# Changing a minibinder against a Xanthomonadaceae response regulator

The target was a response regulator from Xanthomonadaceae, or possibly one domain of it.

Target sequence: MKAQLLFVDDEEALRSLMAEALADHGYEVTTAPNGREALLLLRSKRRFVIVITDFSMPEGVSGLDVIMEATRAQPEARLVVASGLSRSQLPPFPPAVTFVPKPYRLEQLVAAIEHGVPRDPHGIAPSGR

Starting minibinder, 63 residues: PSEEERREEEEAFRELVRERRARGGRVTAMDKADFVVFFPSADIFLAFVARAFREVAEEERRR

Backbone model:
């Protein structure tokens, strides 16, 4: 049975490409084009083992909102935030959240999903890359 | 990346397309995901991909 993954990103081209790449990597990928749709999915009967969200999204529901809802509604899910902002520009997140810098390479994203340490064996390190 | 670095990655992508077509295969989403980081946006990258596919196919017809 494939691990259920929710991928939230408002850039259609990147969302489609990354969803297909992650599916090829062995995940069952569900996408959402914005935070509002993500919240609907998180509140549904759907169970996700991984939630990946962009931080900056239009329409007033941010990656922070998605992460907080996932913490509540999907308490066993691994949570990943992708952001072009530096860690110092982001609000505090729950301790178990992994950050991946945008633009990201596929291997950074997969490492964040599978190991919780994107590119450094000593822990999660935000990157301008 | 520099314009020269991006140009180098573009040619590497075209060579990947040639290699996959020669073997009867295709360029996968995983392949594309390794290159998208070198472009200003995914939209710009995908426009390049479409152009690269067309250019390689044209090269093959001229041979």
């Amino acid at each position: 049975m494939k691990a259920q993954l929710l991928f939230v990103d408002d850039e259609e081209a990147l969302r489609s490409l990354m969803a297909e790449a992650l599916a090829d990597h062995g995940y069952e990928v569900t996408t959402a084009p914005n935070g509002r749709e993500a919240l609907l999915l998180l509140r549904s009967k759907r169970r996700f083992v991984i939630v990946i969200t962009d931080f900056s999204m239009p329409e007033g529901v941010s990656g922070l909102d998605v992460i907080m809802e996932a913490t509540r509604a999907q308490p066993e899910a691994r949570l990943v935030v992708a952001s072009g902002l530096s860690r110092s520009q982001l609000p505090p997140f729950p301790p178990a959240v992994t950050f991946v810098p945008k633009p990201y390479r596929l291997e950074q994203l997969v490492a964040a999903i599978e190991h919780g340490v994107p590119r450094d064996p000593h822990g999660i390190a935000p990157s301008g890359r | 990346p520099s314009e020269e670095e991006r140009r180098e990655e573009e040619e590497a992508f075209r060579e990947l397309v040639r290699e996959r077509r020669a073997r009867g295969g295709r360029v996968t989403a995983m392949d594309k995901a390794d290159f998208v980081v070198f472009f200003p946006s995914a939209d710009i990258f995908l426009a390049f991909v479409a152009r690269a596919f067309r250019e390689v196919a044209e090269e093959e017809r001229r041979r």

The site combined a helical face of the target, including L14, L17, A21 and D24, with a neighboring stretch around P103 and L106. The binder met it mainly through A29, M30, K32, A33, V36 and V37 on helix 2, joined by A42 and F45 on helix 3.

Nothing was measured in a lab: all structures and outcomes were computed. Each candidate was compared with its parent, the best design up to that point.

## 1. A29->I, S41->D and D43->L

With A29->I, S41->D and D43->L, the predicted affinity for the target fell. Binder A29 had rested against target E20 and A21, while S41 and D43 only grazed the area around target E11. The candidate could not be placed reliably on the target. Crowding by isoleucine or repulsion between the new aspartate and target E11 was plausible, but neither was isolated.

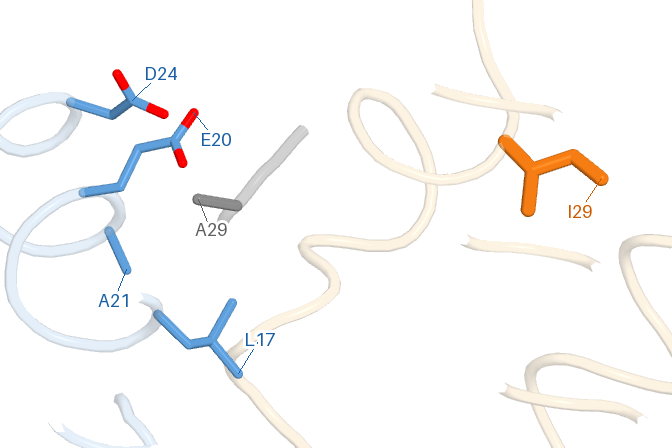
A29->I laid onto the parent's pose, with the old side chain gray, the new one orange, and target L17, E20, A21 and D24 blue. Dashes in these pictures mark polar contacts in a single prediction; some don't hold up in repeat predictions, and the text doesn't count them.

## 2. A33->L

If A33->L were made, the prediction suggested, binding would probably be compromised. The alanine, midway along helix 2, had sat against target L106, and the leucine version found no dependable pose. Although leucine suits a hydrophobic neighbor chemically, there may have been room for little more than a methyl group.

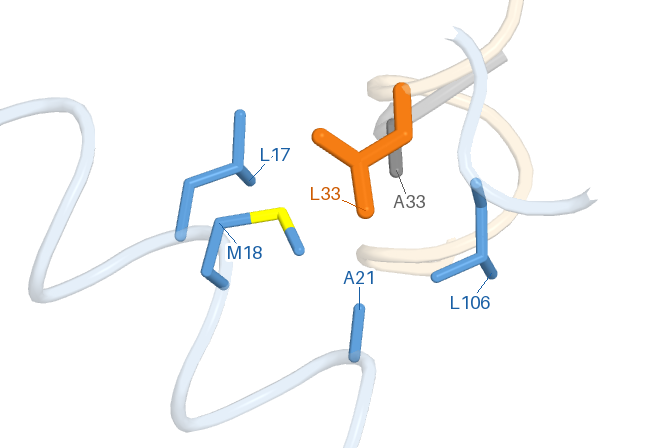
A33->L with target L17, M18, A21 and L106.

## 3. K32->V

K32->V, when placed in the parent, shifted predicted binding unfavorably. The lysine had lain against target L17, whereas valine's contacts were uncertain. Lysine's long hydrocarbon stem can cover a leucine, and the shorter valine, which is also less suited to helices, probably could not replace it.

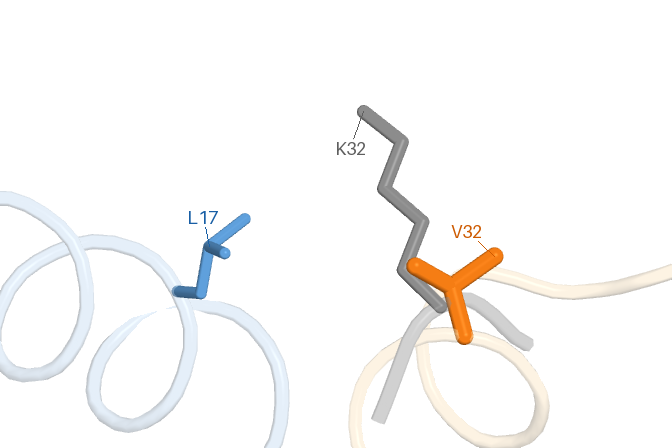
K32->V beside target L17.

## 4. D43->H

With D43->H, the computed affinity dropped. The aspartate, near the start of helix 3, had only brushed target E11 and A13, and the candidate had no trustworthy pose. Such faint contacts did not explain the loss.

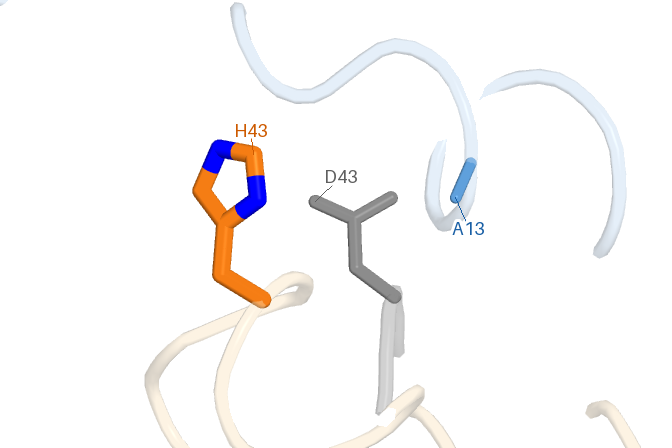
D43->H near target A13.

## 5. L46->Y

Making L46->Y was expected to compromise binding. This helix 3 leucine had made only glancing contact with target A13, and the tyrosine's position could not be established. A larger, more polar ring may have fitted poorly at the rim or disturbed the binder's own packing.

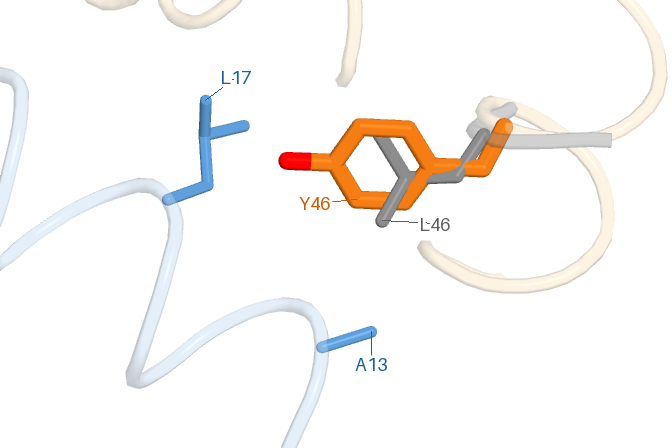
L46->Y with target A13 and L17.

## 6. T28->G, M30->K and A42->F

T28->G, M30->K and A42->F, placed together in the parent, moved modelled binding in an unfavorable direction. The loop residue T28 had skimmed target D24, while M30 had nestled among target A21, D24, H25 and L106. Binder A42 had touched target A13 and L14, with its backbone hydrogen-bonded to target E11.

No clear arrangement of the complex emerged. A looser loop, a charge in methionine's place or an oversized ring could each have been responsible.

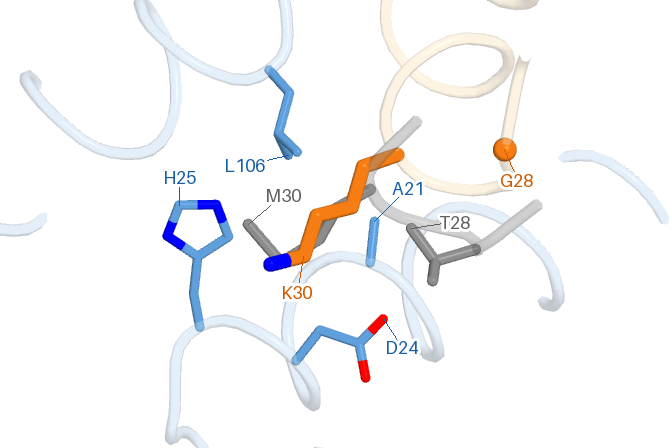
M30->K and T28->G with target A21, D24, H25 and L106.

## 7. A33->W

With A33->W, the predicted affinity declined. Alanine's contact with target L106 gave way to an uncertain placement of the whole binder. Together with the leucine result, this suggested that helix 2 lay too close to the target here to accept extra bulk, whether aliphatic or aromatic.

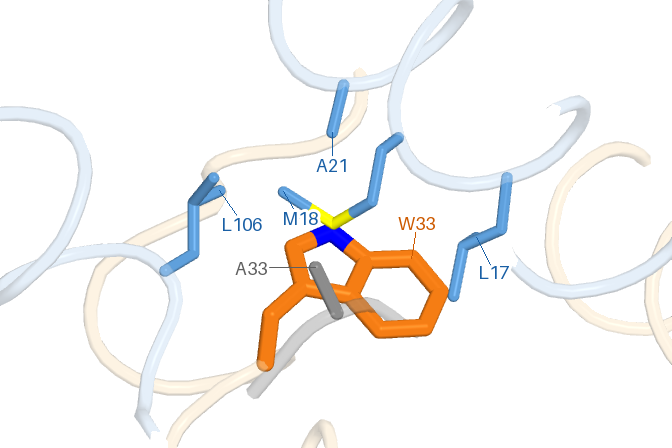
A33->W with target L17, M18, A21 and L106.

## 8. E9->Q, D34->N and F53->Y

If E9->Q, D34->N and F53->Y were made, the prediction indicated, binding would probably improve. On helix 2, D34 had scarcely reached target R105 and L106. The new asparagine hydrogen-bonded to the backbone of target L106 and E107 and leaned against E107, while its own backbone bonded to target R105. Binder positions 9 (helix 1) and 53 (helix 3) had no consistent target contact before or after.

A neutral amide can both donate and accept hydrogen bonds, and may have approached the target's acidic E107 more easily than aspartate. That made N34 a plausible contributor, although it was not tested alone. All three changes were carried forward.

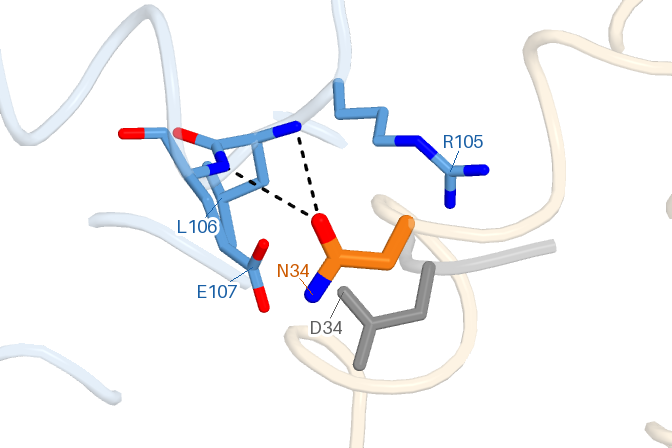
D34->N with target R105, L106 and E107.

## 9. K32->V

K32->V, when placed in the new parent, shifted predicted binding sharply for the worse. Lysine had again covered target L17, and valine again left the binder without a reliable pose. A loss in both backgrounds strengthened the inference that this position needed lysine's reach or its preference for helices.

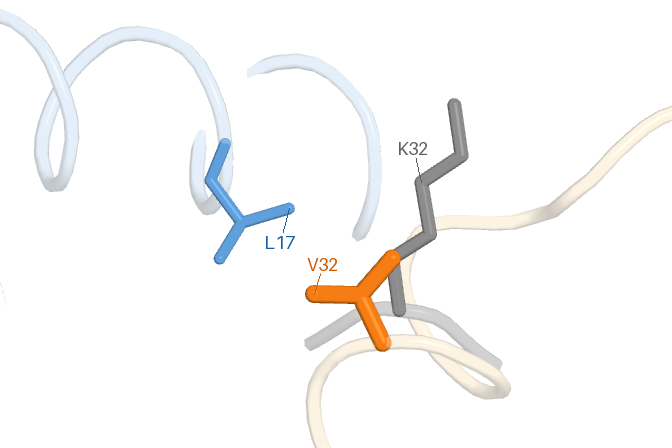
K32->V next to target L17.

## 10. V37->Q

With V37->Q, the predicted affinity rose greatly. Valine, on helix 2, had rested against P103 and Y104 in the target's loop. Glutamine kept those contacts and added a hydrogen bond to target Y104. Its methylene groups probably preserved the packing while its amide reached a polar partner that valine could not use.

Elsewhere, binder Q9 gained a hydrogen bond to target R105 and binder F38 settled against target P103, while N34 stopped leaning on target E107. The benefit may therefore have included a wider adjustment along the loop. This candidate became the parent.

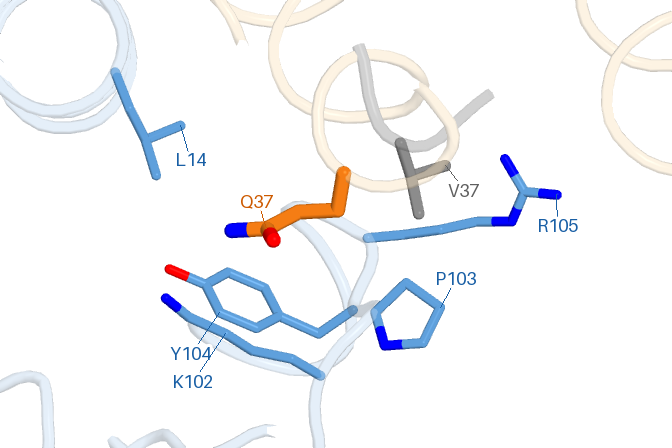
V37->Q with target L14, K102, P103, Y104 and R105.

## 11. Y53->E

Making Y53->E was expected to improve binding. Neither tyrosine nor glutamate at this helix 3 position kept in touch with the target, so the contacts offered no explanation. An indirect effect on the binder's fold or overall charge was possible. The change was carried forward.

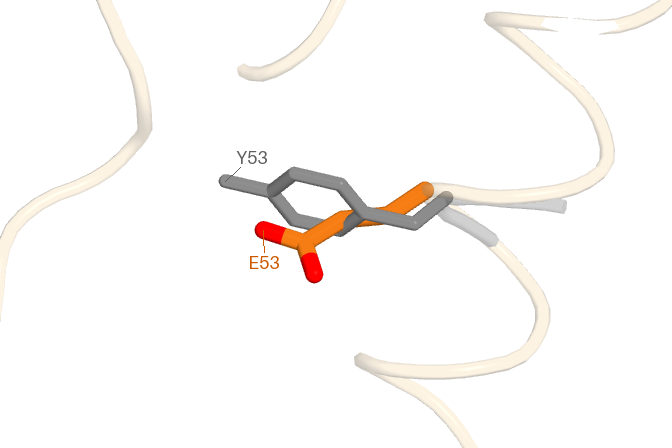
Y53->E, with no target residue close enough to be drawn.

## 12. F38->K

F38->K, introduced into the parent, shifted computed binding unfavorably. The phenylalanine on helix 2 had lain against target P103 and R105, but lysine made no lasting contact. The hydrogen bonds to target R105 from binder Q9 and the N34 backbone also disappeared. An aromatic face suits both proline and arginine, whereas a positive charge may have repelled the arginine and unsettled its other partners.

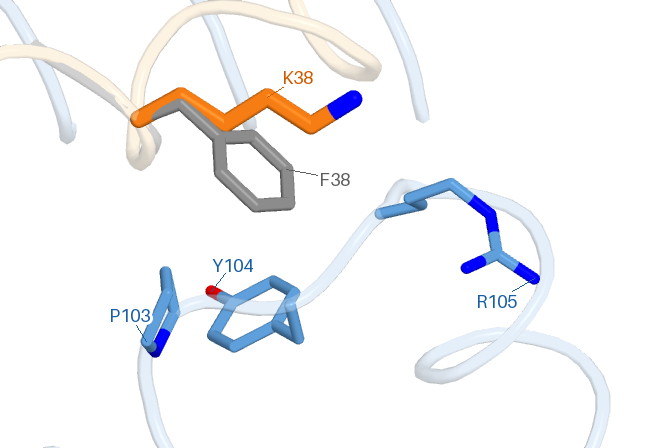
F38->K with target P103, Y104 and R105.

## 13. A33->Y

With A33->Y, the modelled affinity fell steeply. In this parent, alanine was tucked against target M18 and L106, and the tyrosine version could not be positioned with confidence. As with leucine and tryptophan, lack of space was the likeliest reason.

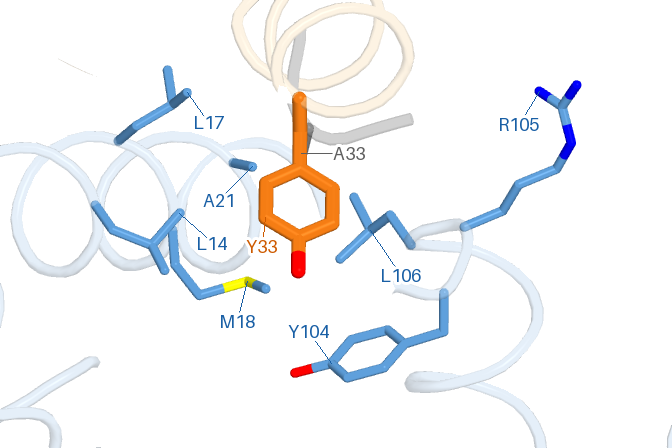
A33->Y with target L14, L17, M18, A21, Y104, R105 and L106.

## 14. S41->N

If S41->N were made, the prediction implied, binding would probably be about the same. Both serine and asparagine only grazed target E11 from the loop before helix 3, so one small polar residue apparently served as well as the other. The parent kept S41.

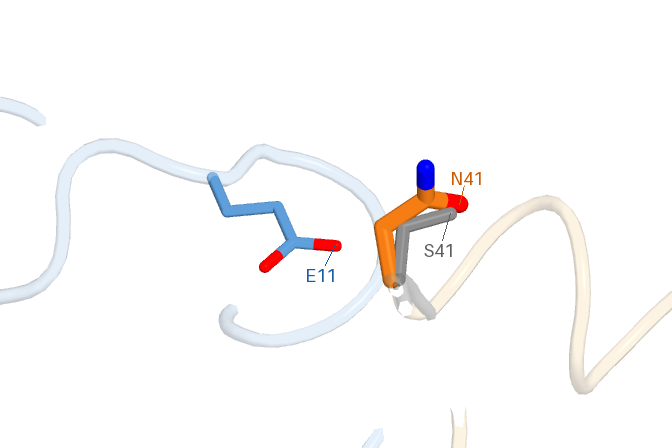
S41->N near target E11.

## 15. A33->I, N34->E and F38->S

A33->I, N34->E and F38->S, when placed in the parent, made predicted binding much weaker. Binder A33 had fitted against target M18 and L106, N34 had hydrogen-bonded with target R105 and L106, and F38 had covered target P103 and R105.

The candidate's pose was unresolved. Isoleucine may have crowded the interface, glutamate lacked asparagine's side-chain donor, and serine offered little packing surface. Their separate effects could not be told apart.

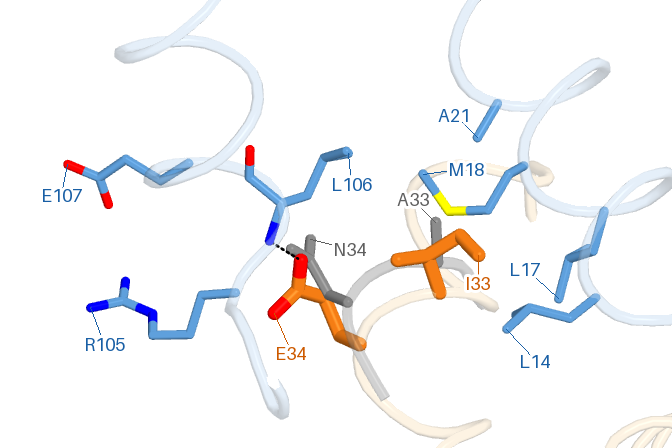
A33->I and N34->E with target L14, L17, M18, A21, R105, L106 and E107.

## 16. D43->S

With D43->S, the predicted affinity stayed roughly where it was. Serine, like aspartate, only skimmed target E11 and A13. The negative charge thus seemed dispensable, and histidine's earlier loss may have reflected its size or the different parent. The parent kept D43.

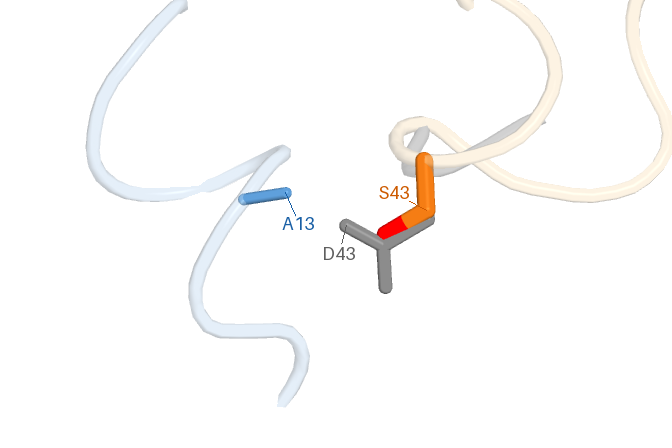
D43->S near target A13.

## The resulting design

The best design was candidate 11, which carried E9->Q, D34->N, V37->Q and F53->E, the last by way of tyrosine. It was predicted to bind far better than the starting design, and its interface was modelled with confidence.

Final sequence: PSEEERREQEEAFRELVRERRARGGRVTAMDKANFVQFFPSADIFLAFVARAEREVAEEERRR

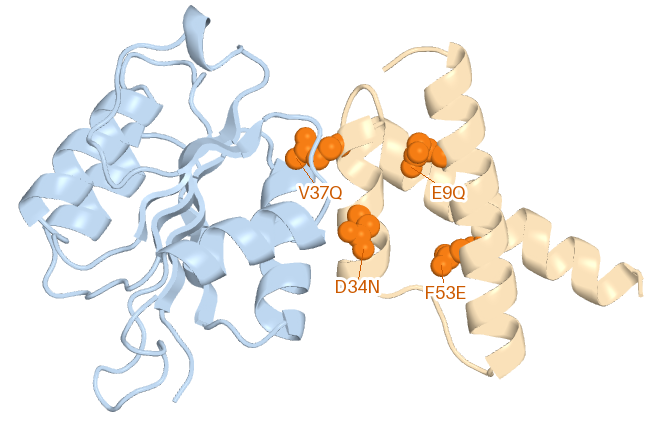
The whole final complex, with the target pale blue, the binder pale orange, and side chains that differ from the start as orange spheres.

## What this target wanted from a binder

Against the target's helical face, the predictions favored close, largely nonpolar packing. Alanine was preferred at binder position 33, beside target M18 and L106, and the long lysine at position 32, over target L17. Binder A29, M30, V36, A42 and F45 completed this surface, though none was changed alone.

Along the target stretch from P103 to L106, the predictions favored neutral amides next to an aromatic ring. Binder Q37, the clearest single gain, packed against the loop and hydrogen-bonded to target Y104. Binder N34 bonded to target R105 and the L106 backbone, Q9 reached target R105, and F38 covered target P103 and R105. Small polar residues were tolerated at binder rim positions 41 and 43, and glutamate was preferred to tyrosine at 53 without any steady contact.

The predictions argued against valine at binder position 32, lysine at 38, histidine at 43, tyrosine at 46 and, most consistently, a bulky side chain at 33.